Designing a minibinder against Cas2

The target is the CRISPR-associated protein Cas2 from Rhizobiaceae.

Target sequence: MPPFILTFELVKKESAPLYRPLFRDLMRHGAHKYQLSCWLVNVANTAAEVHDYYQRFLLENDRLMVSELTHNHKHERYHKDTDSWIEANPPFR

Starting binder sequence: QLDLDKASSRFSSAADADRILDEIERAVDDFAARLRRDSGYRATPAAARLFDAFVDRLEPLTGGIEIDVILDDYFDDEVRPVVRELLRARLRRQ

Co-folded model of the target and the binder:
């Protein structure tokens, strides 16, 4: 299953009650928050399918981008569990 | 209604995930309500006891999800500052 980067910009605060279903569903799917408004999710879908699925939790003017994480990436370790998550959910290519 | 096919998960099943997430949400909501009622959203000794019980309730449920992740997404602007203060105080006691 390839890992995907989900990035969003929400027009309301992340703590607004209407977004709780978004974060619950991300956690339900084993997604990992590695910085504000940025999550990793590992699923057997296409980026378009992941985008269209999570768009249902968002408001009309909320922004969402989904992209596959590849081996050609670099990150500074902000959250201690991010390296462990990527080791458990490695890129395909 | 479109479901994702498979996900990498720390949960043993979808039913188990839902059960645990329900318990986390109940713990968060119960803590926030008690914090409001018993401390008026202030970092009092009573608030510190409530927070310690809340962390103890969460630890077996989260499997390593850090409280900082929950702080951003589950607590509103009234609650979050006092919870950050309580977390800092707890870390200083350890």
């Amino acid at each position: 299953m390839p890992p995907f980067i989900l990035t969003f910009e929400l027009v309301k605060k992340e703590s607004a009650p209407l977004y709780r279903p978004l974060f619950r569903d991300l956690m339900r799917h084993g997604a990992h928050k590695y910085q504000l408004s940025c999550w990793l999710v590992n699923v057997a879908n296409t980026a378009a399918e992941v985008h269209d699925y999570y768009q249902r939790f968002l408001l009309e003017n909320d922004r969402l981008m989904v992209s596959e994480l590849t081996h050609n990436h670099k990150h500074e370790r902000y959250h201690k569990d991010t390296d462990s998550w990527i080791e458990a959910n490695p890129p395909f290519r | 209604q479109l479901d994702l096919d498979k996900a990498s998960s720390r949960f043993s099943s979808a039913a188990d995930a839902d059960r645990i997430l329900d318990e986390i949400e109940r713990a968060v909501d119960d803590f926030a309500a008690r914090l409001r009622r018993d401390s008026g959203y202030r970092a009092t000794p009573a608030a510190a006891r409530l927070f310690d019980a809340f962390v103890d309730r969460l630890e077996p449920l989260t499997g390593g999800i850090e409280i900082d992740v929950i702080l951003d997404d589950y607590f509103d602007d009234e609650v979050r500052p006092v919870v950050r203060e309580l977390l800092r105080a707890r870390l200083r006691r350890q």

All structures and binding changes here are computed by a model that assesses predicted interfaces; none is measured.

Round 1. The starting binder is the first reference, and its loop residue Asp3 only grazes target Tyr53. Does binding survive p.Asp3Tyr intact? Result: Yes, predicted binding is about the same, and the reference stays. Tyr3 rests on target Ala44 and makes backbone hydrogen bonds to Ala44 and Asn45. Binder Leu4 leaves target Val43, Tyr53 and Tyr54, which may cancel the gain.

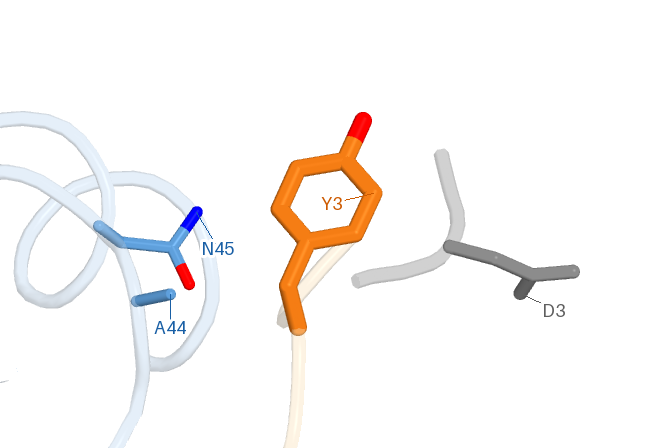
The p.Asp3Tyr edit near target Ala44 and Asn45, with the old binder overlaid on the new pose, the old side chain gray, the new one orange and target residues blue. Here and below, any dashes link polar atoms that lie close in one sampled model; the text goes by what most predictions agree on, which may be fewer bonds.

Round 2. In binder helix 3, Asp73 touches target Phe23 and forms a salt bridge with target Lys33, close to the target's Glu14. Is p.Asp73Asn a weaker or stronger partner? Result: Stronger, the model predicts, and it becomes the reference. Asn73 stays against target Phe23 and hydrogen-bonds to both Glu14 and Lys33. The neutral amide probably relieves repulsion between two acids while preserving a polar link to the lysine.

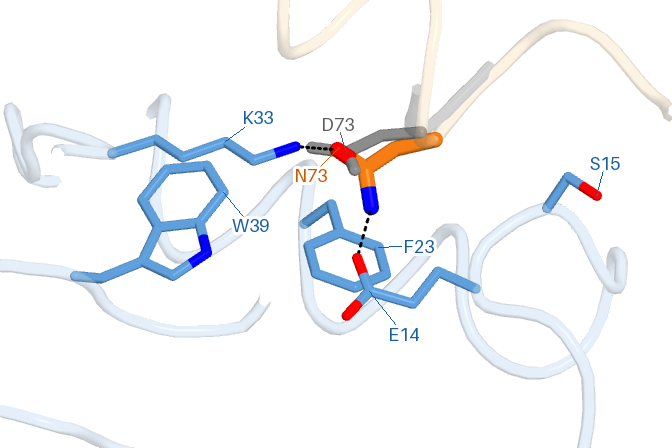
The p.Asp73Asn edit among target Glu14, Ser15, Phe23, Lys33 and Trp39.

Round 3. The reference's loop residue Asp5 has no lasting contact with the target. What is the effect of p.Asp5His? Result: Neutral: computed binding is essentially unaltered, and the edit is set aside. His5 lies against target Ala44 and hydrogen-bonds through its backbone to Ala44 and Asn45. Binder Leu2 loses its contact with that asparagine, so the loop may simply be trading interactions.

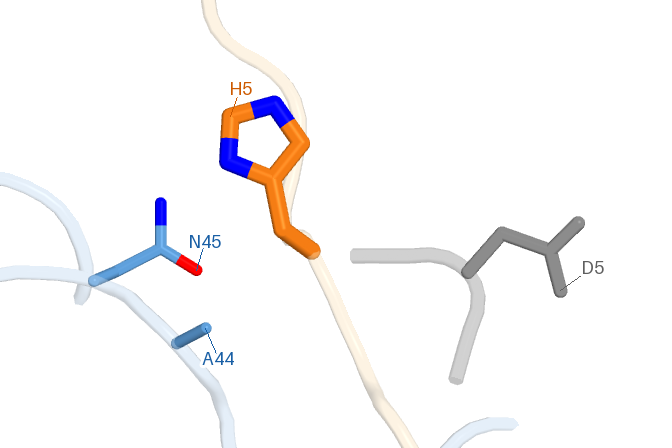
The p.Asp5His edit by target Ala44 and Asn45, with the old binder overlaid.

Round 4. Binder loop residue Arg10 brushes target Gly30 and Ala31. Is p.Arg10Leu worth pursuing? Result: No, it is predicted to bind worse. Leu10 finds no consistent partner, and binder Val69 comes away from target Met27. Arginine may help position this loop, although its own light contacts hardly explain the loss.

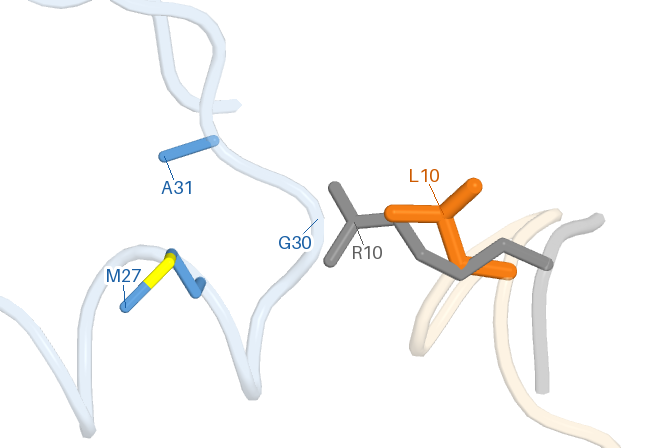
The p.Arg10Leu edit near target Met27, Gly30 and Ala31.

Round 5. Binder loop residue Glu66 hydrogen-bonds to target His32. How does p.Glu66Lys look for binding? Result: Unremarkable, with little predicted change, so the reference stands. Lys66 also bonds to target His32, and binder Phe11 settles against target Arg28. Tolerance of the reversal suggests that the sign of the charge matters little here.

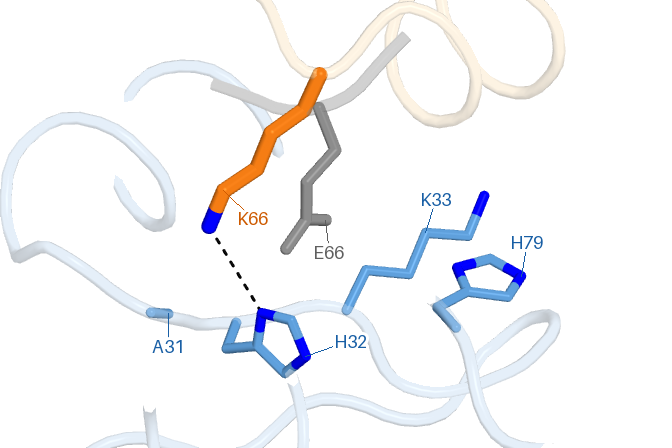
The p.Glu66Lys edit beside target Ala31, His32, Lys33 and His79.

Round 6. Binder loop residue Phe11 makes glancing contact with target Met27 and Arg28. What is the call on p.Phe11Ser: keep, cut or indifferent? Result: Cut; modelled binding worsens. Ser11 has no stable hold on the target. A large ring may shelter the interface edge or support the loop in a way that small, polar serine cannot.

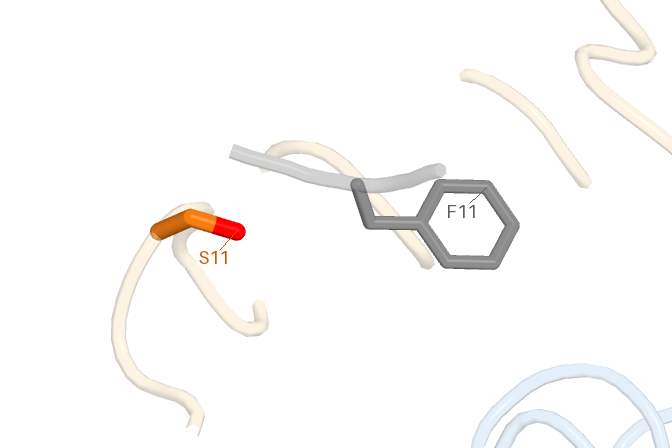
The p.Phe11Ser edit with the old binder overlaid and no target residue near enough to draw.

Round 7. Asp72, in binder helix 3, forms a salt bridge with Lys33 on a target strand. Does binding survive p.Asp72Leu intact? Result: No, it is predicted to weaken. Leu72 only skims target Lys33 and His79, and binder Asn73 loses its hydrogen bond to target Glu14. Such light hydrophobic contact apparently cannot replace the charge pair.

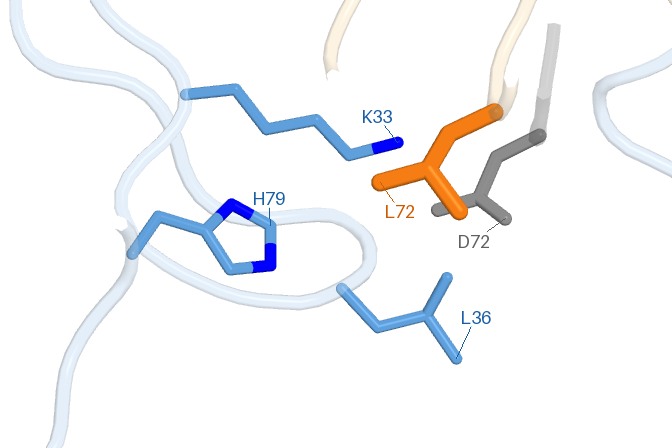
The p.Asp72Leu edit near target Lys33, Leu36 and His79.

Round 8. Binder loop residue Asp77 lies against target Lys13 and pairs with its charge. Is p.Asp77Tyr a weaker or stronger partner? Result: Weaker, by prediction. Tyr77 still touches the lysine, but the salt bridge is gone, which is the likely cost. Contacts also lapse elsewhere, including that between binder Val69 and target Met27.

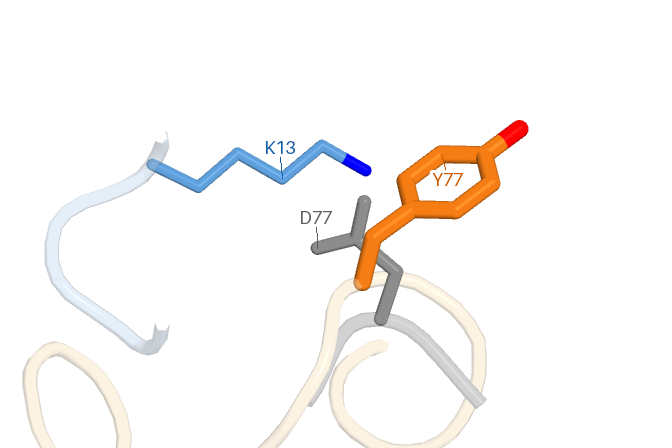
The p.Asp77Tyr edit beside target Lys13.

Round 9. In binder helix 1, Asp18 forms salt bridges with target Arg24 and Arg28, plus a backbone hydrogen bond to Arg24. What is the effect of p.Asp18Glu? Result: Neutral: expected binding is much the same, and Asp18 stays. Glu18 reproduces these interactions, presumably because the flexible arginines accommodate a longer acid.

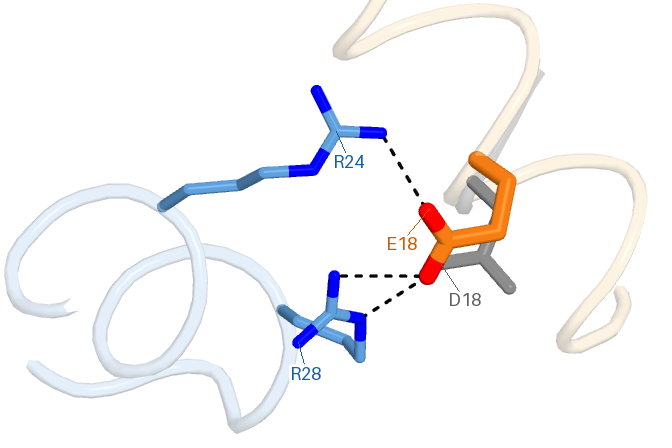
The p.Asp18Glu edit with target Arg24 and Arg28.

Round 10. The reference still has Glu66 hydrogen-bonded to target His32. Is p.Glu66Asp worth pursuing? Result: Not for binding, which is computed to stay about level. The shorter acid touches and hydrogen-bonds to target His79 instead, while binder Phe11 gains contact with target Arg28. One histidine seems to serve as well as the other.

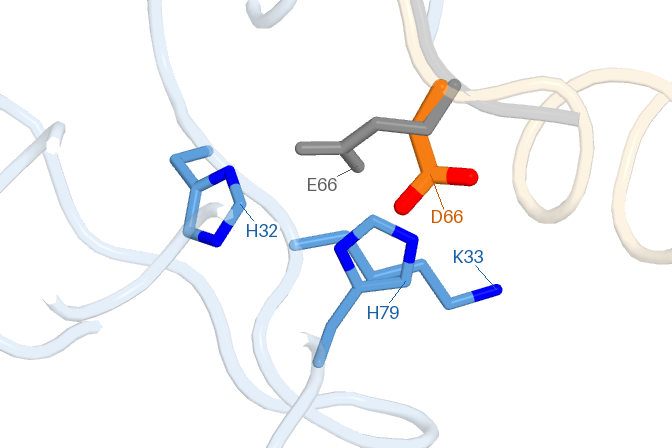
The p.Glu66Asp edit near target His32, Lys33 and His79.

Round 11. Leu2, in the binder's N-terminal loop, rests against target Asn45, Val50 and Tyr53. How does p.Leu2Gly look? Result: Unremarkable; predicted binding hardly moves, and Leu2 remains. Gly2 merely grazes target Tyr53 and Arg56. Binder Asp3 may compensate: it hydrogen-bonds to target His29 and Tyr53 and takes over the salt bridge to target Arg28 from binder Asp18.

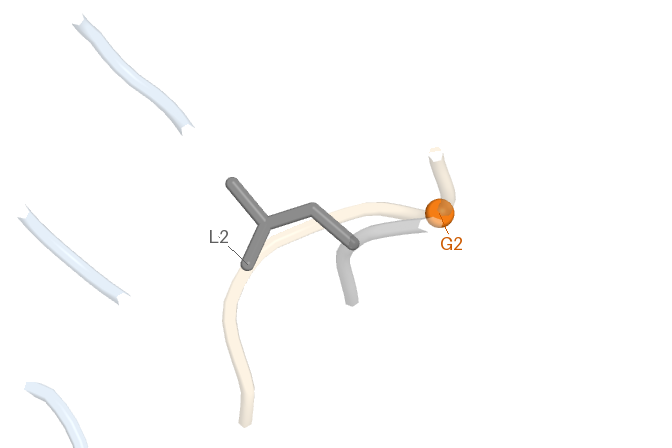
The p.Leu2Gly edit with the old binder overlaid and no target residue within drawing range.

Round 12. Binder Glu66 reaches from its loop to hydrogen-bond with target His32. Is the call on p.Glu66Phe keep, cut or indifferent? Result: Keep; predicted binding improves, making this the reference. Phe66 gives up the hydrogen bond and lies against Met27 on a target helix. Covering that nonpolar side chain plausibly offers more than the histidine contacts made by glutamate, lysine or aspartate.

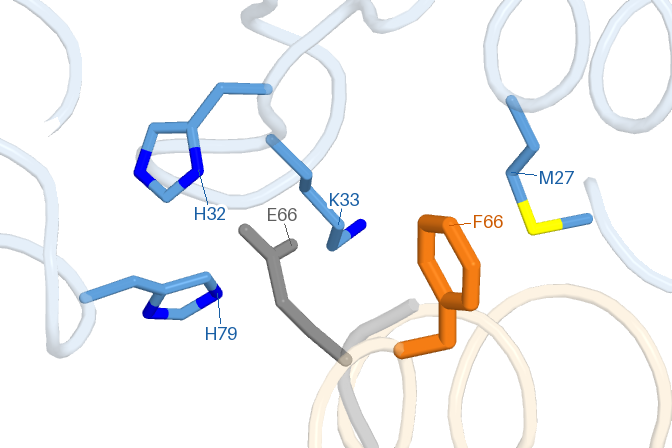
The p.Glu66Phe edit among target Met27, His32, Lys33 and His79.

Round 13. Leu21, in binder helix 1, sits against target Arg24, Met27 and Arg28. Does binding survive p.Leu21Asn intact? Result: No, it weakens greatly in the prediction. Asn21 retains only target Arg24, and new contacts elsewhere do not make up the loss. Leucine probably fills a nonpolar patch formed by the methionine and the arginines' hydrocarbon stems, a poor setting for an amide.

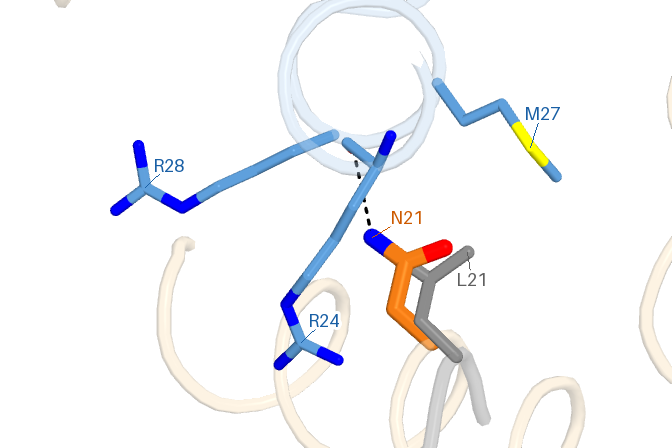
The p.Leu21Asn edit with target Arg24, Met27 and Arg28.

Round 14. Phe31, also in binder helix 1, makes no sustained target contact. Is p.Phe31Leu a weaker or stronger partner? Result: Neither, the model suggests, so the reference holds. Leu31 likewise stays off the target, which may explain the tolerance. Binder Arg80 gains a hydrogen bond to target Ser15, while binder Asp18 loses its backbone bond to target Arg24.

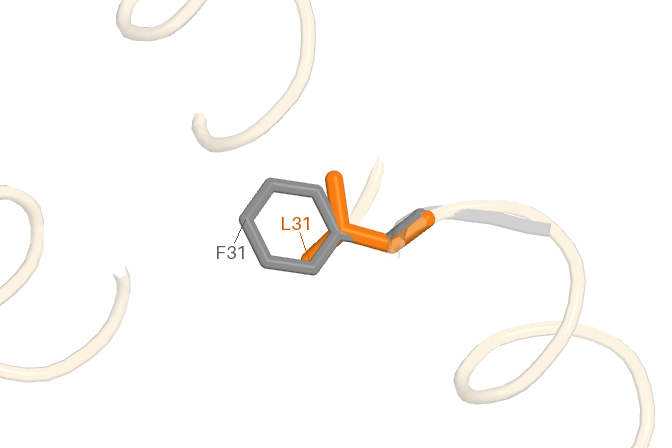
The p.Phe31Leu edit, with no target residue close enough to show.

Round 15. In the current reference, binder Phe11 leans on target Arg28. What is the effect of p.Phe11Tyr? Result: Neutral: modelled binding is about equal, and Phe11 stays. Tyr11 keeps that contact and adds a hydrogen bond to the backbone of target Met27. Taken with the serine variant, this suggests that the ring matters more than a hydroxyl.

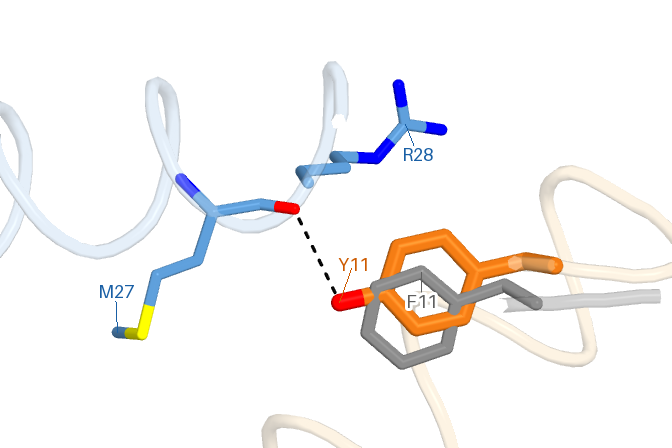
The p.Phe11Tyr edit beside target Met27 and Arg28.

Round 16. Binder loop residue Leu4 contacts target His29, Val43, Tyr53 and Tyr54. Binder Val28, in helix 1, just reaches target Arg20, and binder Ile67, in helix 3, has no regular target partner. Are p.Leu4Asn, p.Val28Ile and p.Ile67Arg worth pursuing together? Result: Yes, the combination is predicted to bind better and becomes the reference. Asn4 touches target Val43 and hydrogen-bonds to the target backbone at His29 and Asn42, while binder Leu2 picks up target His29, Val43 and Tyr54. Neither Ile28 nor Arg67 steadily engages the target. The rearranged loop may explain the gain, but no edit is tested alone, so none can be credited.

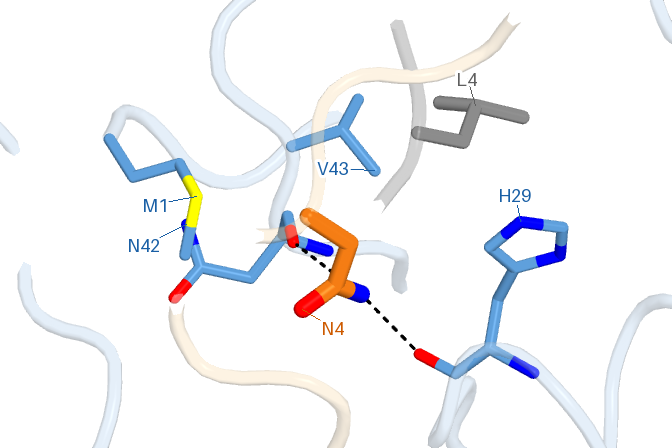
The p.Leu4Asn edit among target Met1, His29, Asn42 and Val43, with the old binder overlaid.

Round 17. Binder Asn73, in helix 3, now hydrogen-bonds to target Glu14 and touches target Phe23. How does p.Asn73Thr look? Result: Very poor; predicted binding deteriorates sharply. Thr73 keeps target Phe23, bonds to target Lys33 and links backbone to backbone with target Ser15, but the Glu14 bond disappears. Binder Asn4 also loses target His29 and Val43, and binder Lys6 leaves target Met1. Short, branched threonine may lack the amide's reach, and the distant losses may add to the cost.

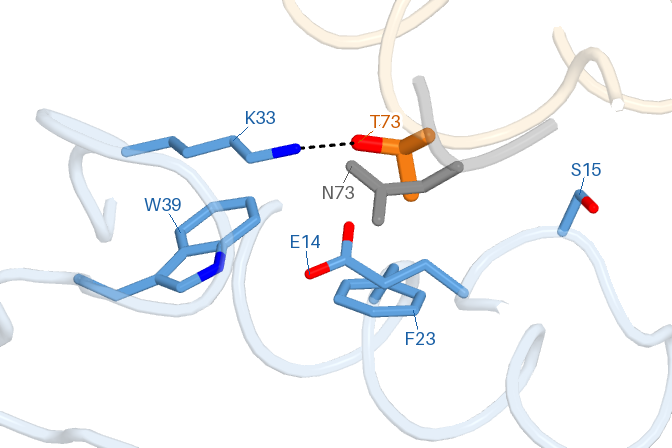
The p.Asn73Thr edit among target Glu14, Ser15, Phe23, Lys33 and Trp39.

The best design comes from round 16 and carries p.Leu4Asn, p.Val28Ile, p.Glu66Phe, p.Ile67Arg and p.Asp73Asn. It is predicted to bind far better than the start, with a confidently modelled interface.

Final binder sequence: QLDNDKASSRFSSAADADRILDEIERAIDDFAARLRRDSGYRATPAAARLFDAFVDRLEPLTGGIFRDVILDNYFDDEVRPVVRELLRARLRRQ

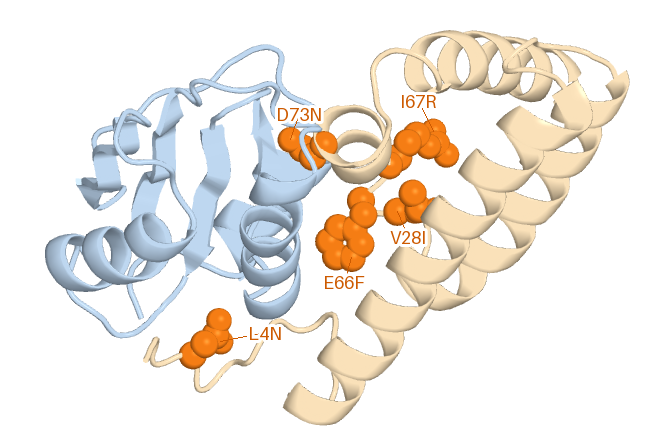
The whole final complex, with the target pale blue, the binder pale orange and side chains that differ from the start as orange spheres.

The predictions favour nonpolar cover around target Met27 and Arg28: leucine at binder position 21, phenylalanine at 66 and an aromatic ring at 11. They also favour acids facing the target's basic residues, with binder Asp72 at Lys33, binder Asp77 at Lys13, and either acid at binder position 18 beside Arg24 and Arg28. Binder Asp22, Glu25 and Asp29 add salt bridges to target Arg24 or Arg20, though these go untested.

At binder position 73, the preferred residue is asparagine, a neutral donor that reaches target Glu14. The binder's N-terminal loop tolerates several arrangements; the best design pairs Leu2 on a hydrophobic patch with Asn4 bonded to the target backbone.

Above all, the predictions argue against asparagine at binder position 21 and threonine at 73. They also disfavour aspartate at 73, leucine at 10 or 72, serine at 11 and tyrosine at 77.